Designing a minibinder for a Salinibacter ruber VOC domain-containing protein

The target is a VOC domain-containing protein from Salinibacter ruber.

Target sequence: MPSLIGGTSMRSPEGEGLVVGALTRDFTSQTQPFFEAPRVRLFVRKRHASFHVPLSTMAQIEHAALWTSDLEQAREFYETYFGAEAGTRYRSEKKDFTSYFLSFDSGARLELMHTSDLEEASASEGTELEGYDHLALSVGSEAEVDRRTRTLRRDGYEVVGEPRRTGDGYYESVVLDPDGNRVEITV

Starting binder: RPFSSLSPSERRAFFERAYRRFLRESGLESLASSSSSSSPSARRRLRIRFRKYLYRNYGLKPRDYRFLQ

Modelled complex:
Amino acid sequence: MPSLIGGTSMRSPEGEGLVVGALTRDFTSQTQPFFEAPRVRLFVRKRHASFHVPLSTMAQIEHAALWTSDLEQAREFYETYFGAEAGTRYRSEKKDFTSYFLSFDSGARLELMHTSDLEEASASEGTELEGYDHLALSVGSEAEVDRRTRTLRRDGYEVVGEPRRTGDGYYESVVLDPDGNRVEITV
Amino acid sequence: RPFSSLSPSERRAFFERAYRRFLRESGLESLASSSSSSSPSARRRLRIRFRKYLYRNYGLKPRDYRFLQ
């Protein structure tokens, strides 16, 4: 049995996965040594953003946000079909605003926002609109793309793009969330 | 009376009444007779609005009425 664990992460070069980020970790107070005192200083430099990819000047998407006309409906959708975990609901004390941040296994979070005076999105026939088009969620495999698409269709949600292999090498489907936002389900 | 306890014909009747009420409350009663002149995008937006109406007023999710659509 050859070990296929080559340490290559095809999907995501998670610093945590490839570089036992822990070895570059100094997540407690400053300069917490490994086990061995002699070289404490050596890793200090790379410990700071501890749980993040070290030494990157490239920005990261921390979250994207969407407005929803029903905050709990949107939360339940992403939790039910995509395994999202909602944090504590935020409610502004000074204005009509509530929100959730939804976390996934890794990567950027999704912010769901509500206020009572939302305008509905514009309708357009057969024409793409300028702006953000979709949120893409990786579900790990082509089989999971198929399974989740089938589940969403069975449950009455609209599938606007059938599972298919794209010309640029992806396998994906597209569904609509409760507000009509496009959610791309990909590998 | 819970929606899930209704017979299929009762669910259809409820769904039709809810849709007419939705159109009335939205100022769209002229669409009650279903017009083929509506664009696909307009029909999609109306469908989304009606599904939100069902959730807000009756707690119904698409899976509760998926066979009526």

Every structure and effect on binding described here is computed, not measured.

Ser41Tyr + Arg45Leu + Arg63Asn is predicted to be strongly deleterious. In the starting binder, Ser41 hydrogen-bonds to target Ser124 and Glu125, Arg45 rests against target Ala123, and Arg63 pairs its backbone with that of target Asp155. The mutant cannot be placed reliably, perhaps because it removes positive charge facing an acidic surface. The starting binder remains the parent, the best design so far.

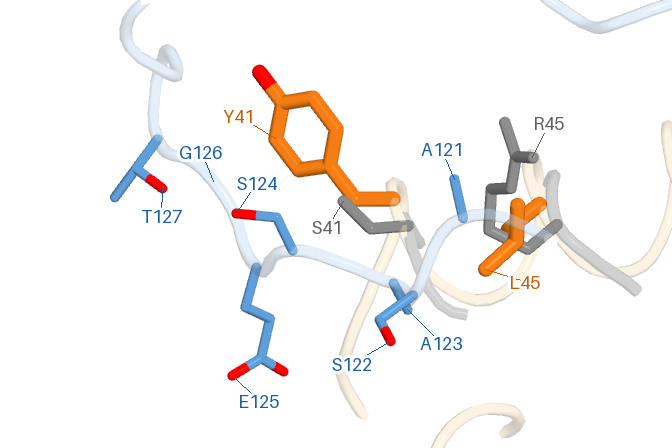
Ser41Tyr and Arg45Leu near target Ala121 to Thr127, with old side chains gray, new ones orange and target residues blue. Here and below, any dashes link polar atoms that lie close in one sampled model; the text goes by what most predictions agree on, which may be fewer bonds.

Ser33Arg + Ala42Glu is predicted to be neutral and is not kept. The binder shifts, but its position 33 never steadily engages the target, and position 42 merely grazes target Ala123 instead of Glu125.

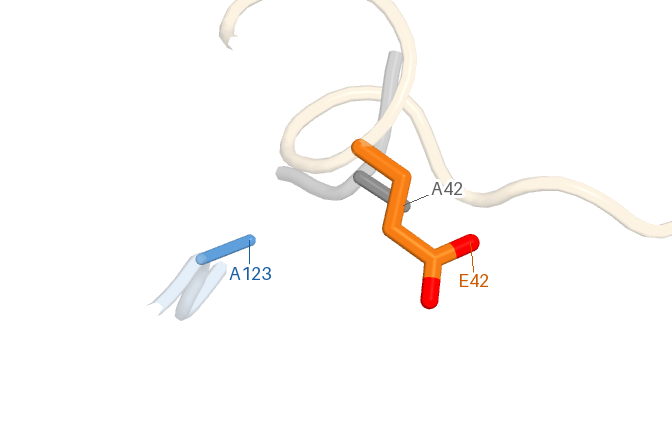
Ala42Glu beside target Ala123.

Tyr55His + Gln69Glu is expected to help greatly and becomes the parent. In the binder's third helix, Tyr55 lies against target Asp70 and Gln73 and hydrogen-bonds to Glu76. His55 bonds to both Asp70 and Glu76 while touching Glu72 and Gln73. Binder position 69 only loses a faint contact, so histidine, whose ring nitrogens can bridge carboxylates, is the likelier contributor, though neither change is tested alone.

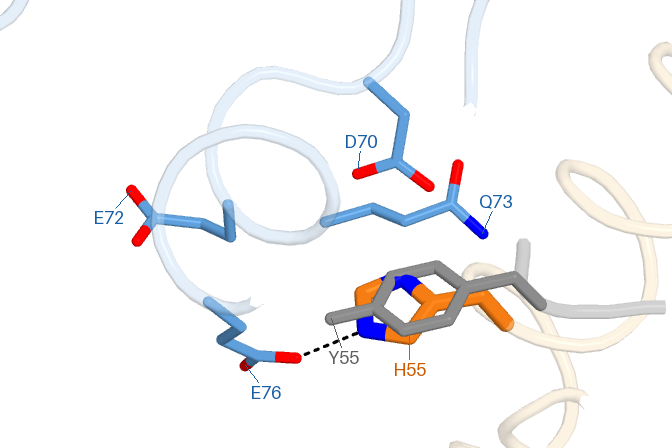
Tyr55His among target Asp70, Glu72, Gln73 and Glu76.

Ser41Asn + Lys52Ser + Arg66Lys is expected to hurt badly and is dropped. The parent's Lys52 hydrogen-bonds to target Ser69 and forms a salt bridge with Asp179, which a short, uncharged serine cannot reproduce. The other changes also alter contacting residues, and without a trustworthy model the cause stays open.

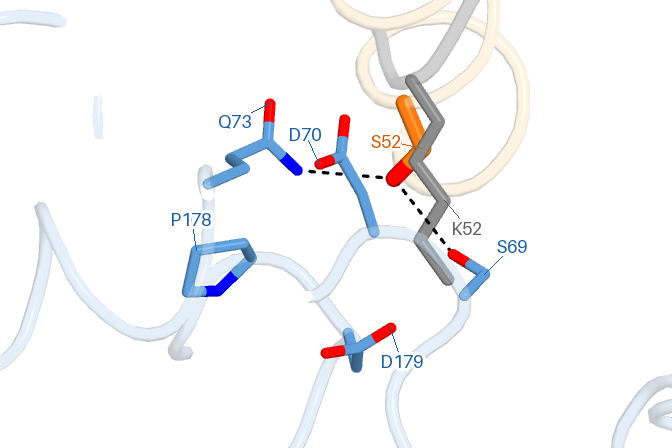
Lys52Ser near target Ser69, Asp70 and Asp179.

Pro40Leu + Pro62Asp + Arg66Trp is predicted to be highly deleterious, so the parent stays. Its Pro62 sits on target Gly156 and Tyr157, and its Arg66 lies along target Arg154 to Gly156. Negative charge or added bulk may suit this patch poorly, but no dependable arrangement emerges to show it.

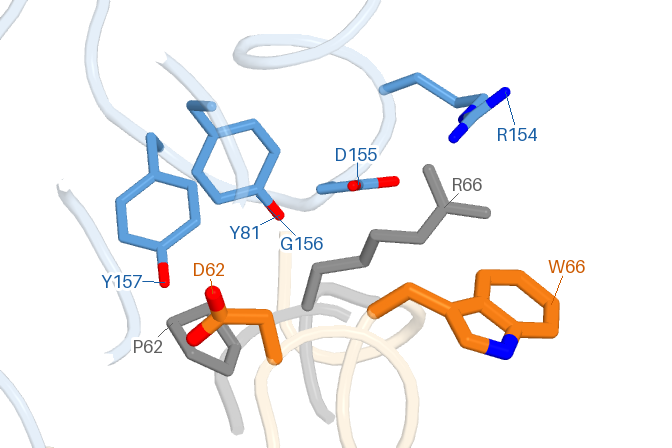
Pro62Asp and Arg66Trp, overlaid on the parent's pose, near target Arg154 to Tyr157.

Ser36Ala + Pro62Asn is expected to hurt severely and is discarded. Binder Asn62 still touches target Tyr157 but not Gly156, and as the binder moves, its Ile48 and Lys52 lose their packing against target Asp179. Since binder position 36 makes no lasting contact, a reasonable inference is that proline's compact, rigid ring helps seat the interface.

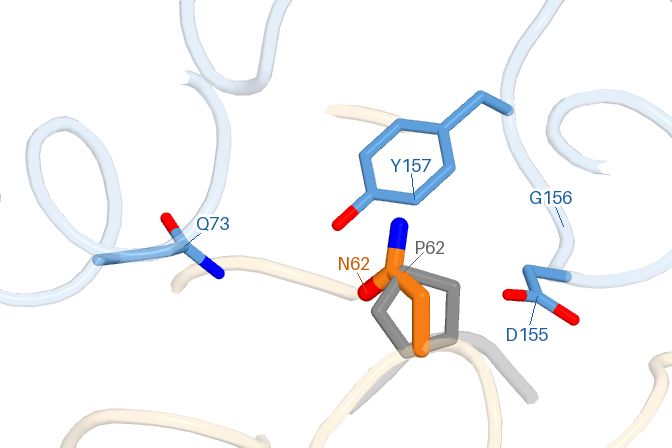
Pro62Asn beside target Gly156 and Tyr157.

For Arg45His + Arg47Tyr, the prediction is strongly deleterious, and the parent stands. Its Arg45 only brushes target Ala121, but its Arg47 forms a salt bridge with target Glu158 that tyrosine cannot make. Lost charge pairing is plausible, although the mutant's placement is uncertain.

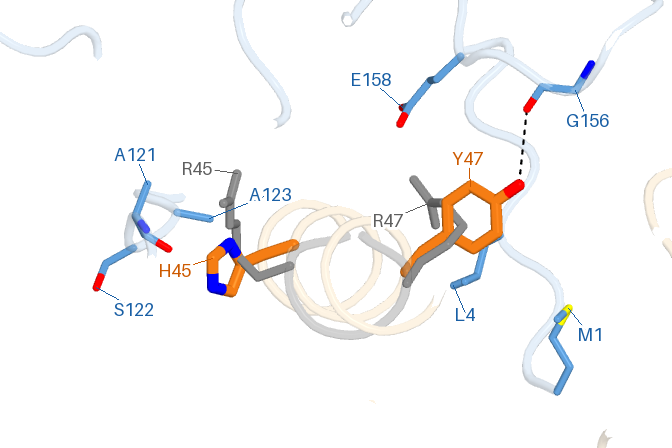
Arg45His and Arg47Tyr near target Ala121 to Ala123 and Glu158.

Lys52Tyr + His55Thr + Pro62Tyr is expected to hurt greatly and is set aside. It replaces the lysine paired with target Asp179, the histidine bridging Asp70 and Glu76, and the proline resting on Gly156 and Tyr157. No credible complex results, and the losses cannot be separated.

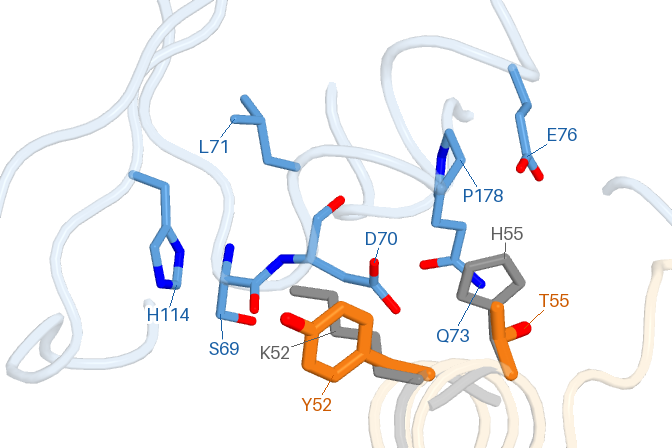
Lys52Tyr and His55Thr, overlaid on the parent's pose, near target Ser69, Asp70 and Glu76.

Arg51Asn + His55Tyr + Arg63Lys is predicted to be deleterious and is not kept. Each change removes a polar interaction: binder position 51 loses its hydrogen bond to the target Gly156 backbone, 55 its hydrogen bond to target Asp70, and 63 its salt bridge with target Asp155. This fits a preference for histidine at 55 without isolating it.

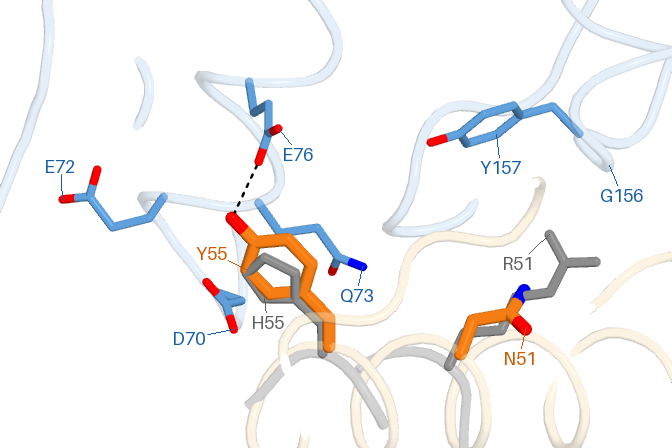
His55Tyr and Arg51Asn near target Asp70, Gln73, Glu76 and Gly156.

Pro62Ile + Arg63Gly + Arg66Lys is expected to hurt substantially, leaving the parent in place. These positions in the binder's fourth helix cover target Arg154 to Tyr157. Glycine cannot keep the salt bridge to Asp155, and replacing proline may again disturb the fit, but the model is too uncertain to tell.

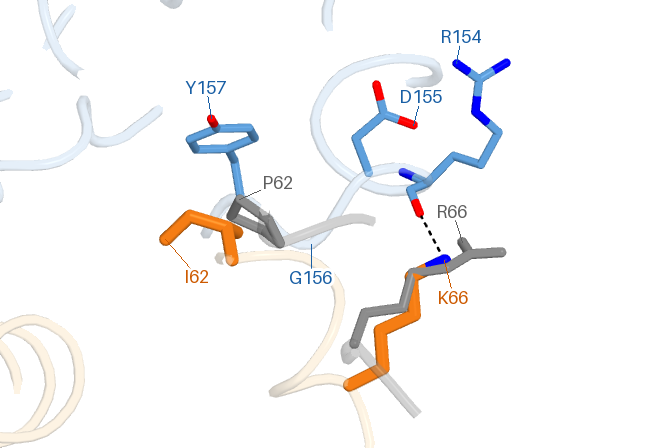
Pro62Ile and Arg66Lys beside target Arg154 to Tyr157.

Ser33Arg + Ala42Glu + Phe67His is predicted to be beneficial and is carried forward. None of these residues engages the target firmly, so their contacts do not explain the gain. The binder shifts, and its Lys52 hydrogen-bonds to target Gln73 instead of Ser69. The first two changes were neutral earlier, which hints at Phe67His, but that was in a different parent.

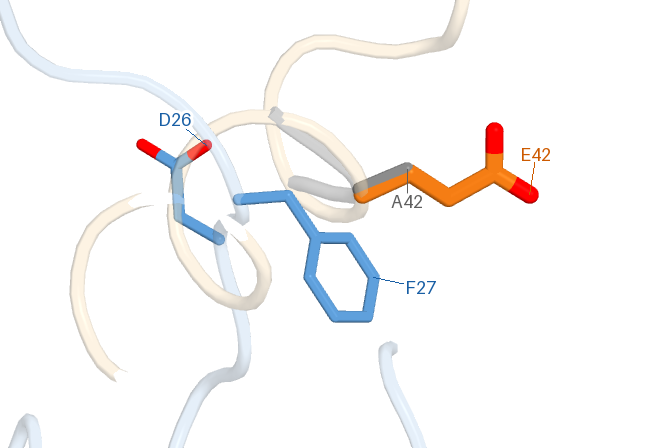
Ala42Glu near target Asp26 and Phe27, with the old binder overlaid on the new pose.

With Phe3Leu + Phe15Leu + Arg45Gly, the predicted effect is severely deleterious, and the parent is retained. Its Arg45 leans on target Ala123, whereas neither phenylalanine steadily meets the target. Glycine could loosen the third helix, and the leucines could alter the binder's fold, but no reliable structure distinguishes these possibilities.

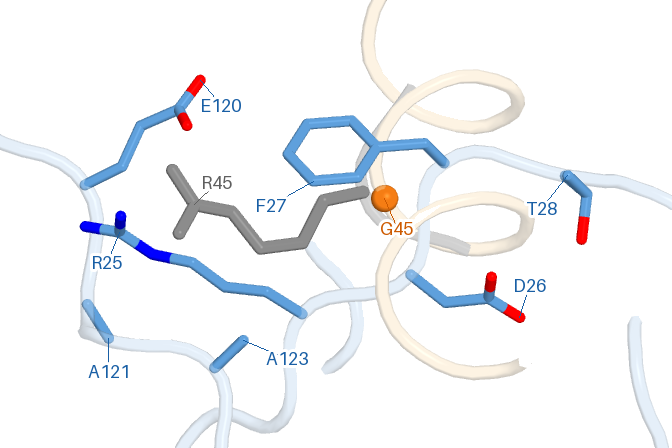
Arg45Gly, overlaid on the parent's pose, near target Glu120, Ala121 and Ala123.

Tyr19Leu + Ser41Gly is expected to make little difference and is not adopted. Binder position 19 has no stable target contact. Gly41 gives up serine's side-chain contacts but keeps its backbone hydrogen bond to target Glu125, and binder Glu42 gains another, perhaps compensating.

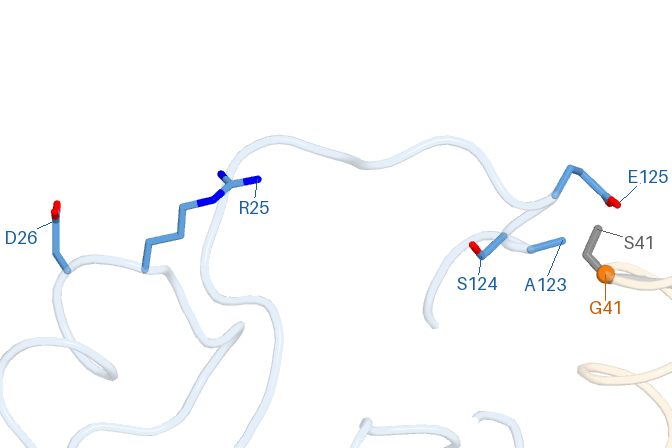
Ser41Gly beside target Ala123, Ser124 and Glu125.

Ser41Gly + Arg43Lys + Arg66Ala is expected to help and becomes the parent. The backbones of binder Gly41 and Glu42 again hold target Glu125, position 43 stays unengaged, and Ala66 surrenders arginine's hydrogen bond to target Arg154 and most of its packing. The same Glu125 arrangement appeared in the preceding neutral mutant, so the contacts leave this gain unexplained.

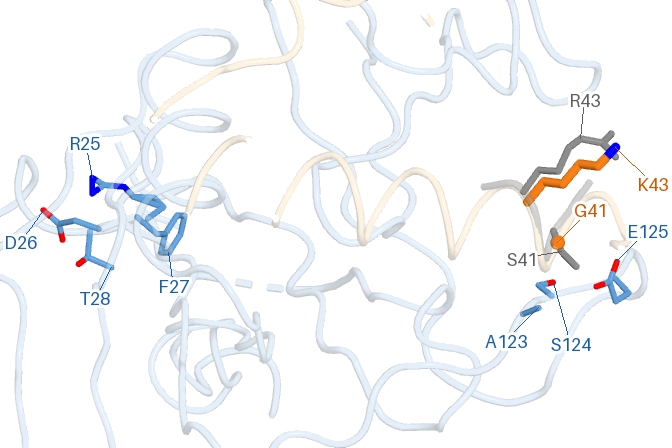
Ser41Gly and Arg43Lys near target Arg25 to Thr28 and Ala123 to Glu125.

Glu16Asp + Tyr19Leu + Pro40Glu is predicted to be neutral and is not kept. None of the new residues makes a persistent target contact. Binder Gly41 and Glu42 lose their backbone bonds to target Glu125, suggesting that these are dispensable here.

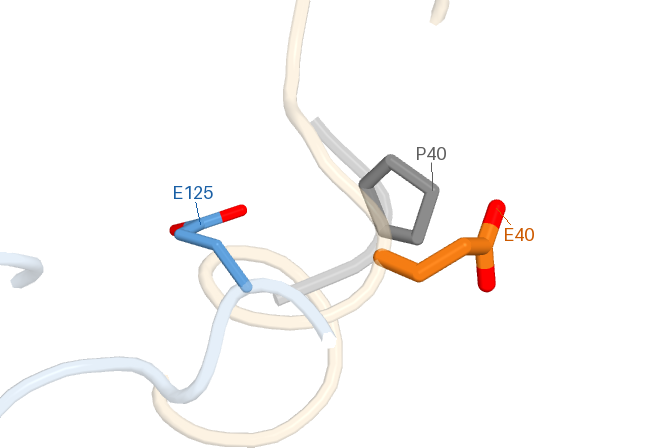
Pro40Glu near target Glu125.

The best design carries Ser33Arg + Ser41Gly + Ala42Glu + Arg43Lys + Tyr55His + Arg66Ala + Phe67His + Gln69Glu. Its interface is modelled with confidence, and it is predicted to bind far better than the starting binder.

Final binder: RPFSSLSPSERRAFFERAYRRFLRESGLESLARSSSSSSPGEKRRLRIRFRKYLHRNYGLKPRDYAHLE

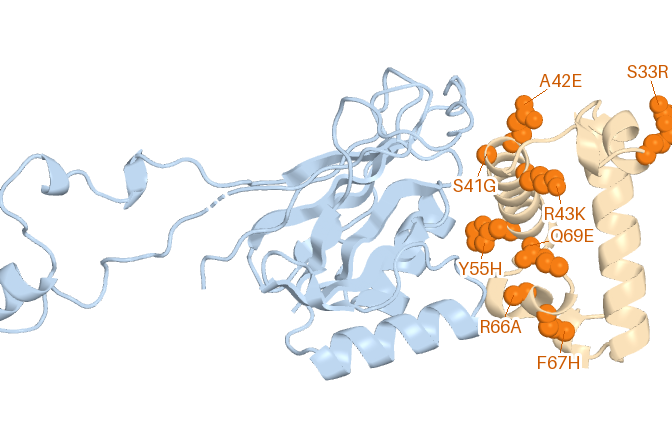
The final complex, with the target pale blue, the binder pale orange and side chains that differ from the start as orange spheres.

The predictions favor a positively charged helical face against this acidic target. Binder Arg44 and Arg47 pair with target Glu158, Arg45 and Arg49 with target Glu120, and Lys52 with target Asp179. Binder Ile48 also rests on that aspartate, and Arg51 bonds to the target Gly156 backbone. Positions 44, 48 and 49 are never varied, so their roles rest on modelled contacts alone.

The favored binder also has histidine at 55 to bridge target Asp70 and Glu76, proline at 62 against target Gly156 and Tyr157, arginine at 63 beside target Asp155, and a small residue at 41 near target Glu125. Arginine at 66 appears unnecessary. Although every mutant combines changes, the predictions argue against replacing Pro62, enlarging position 41 beyond serine, or stripping positive charge from the contacting face.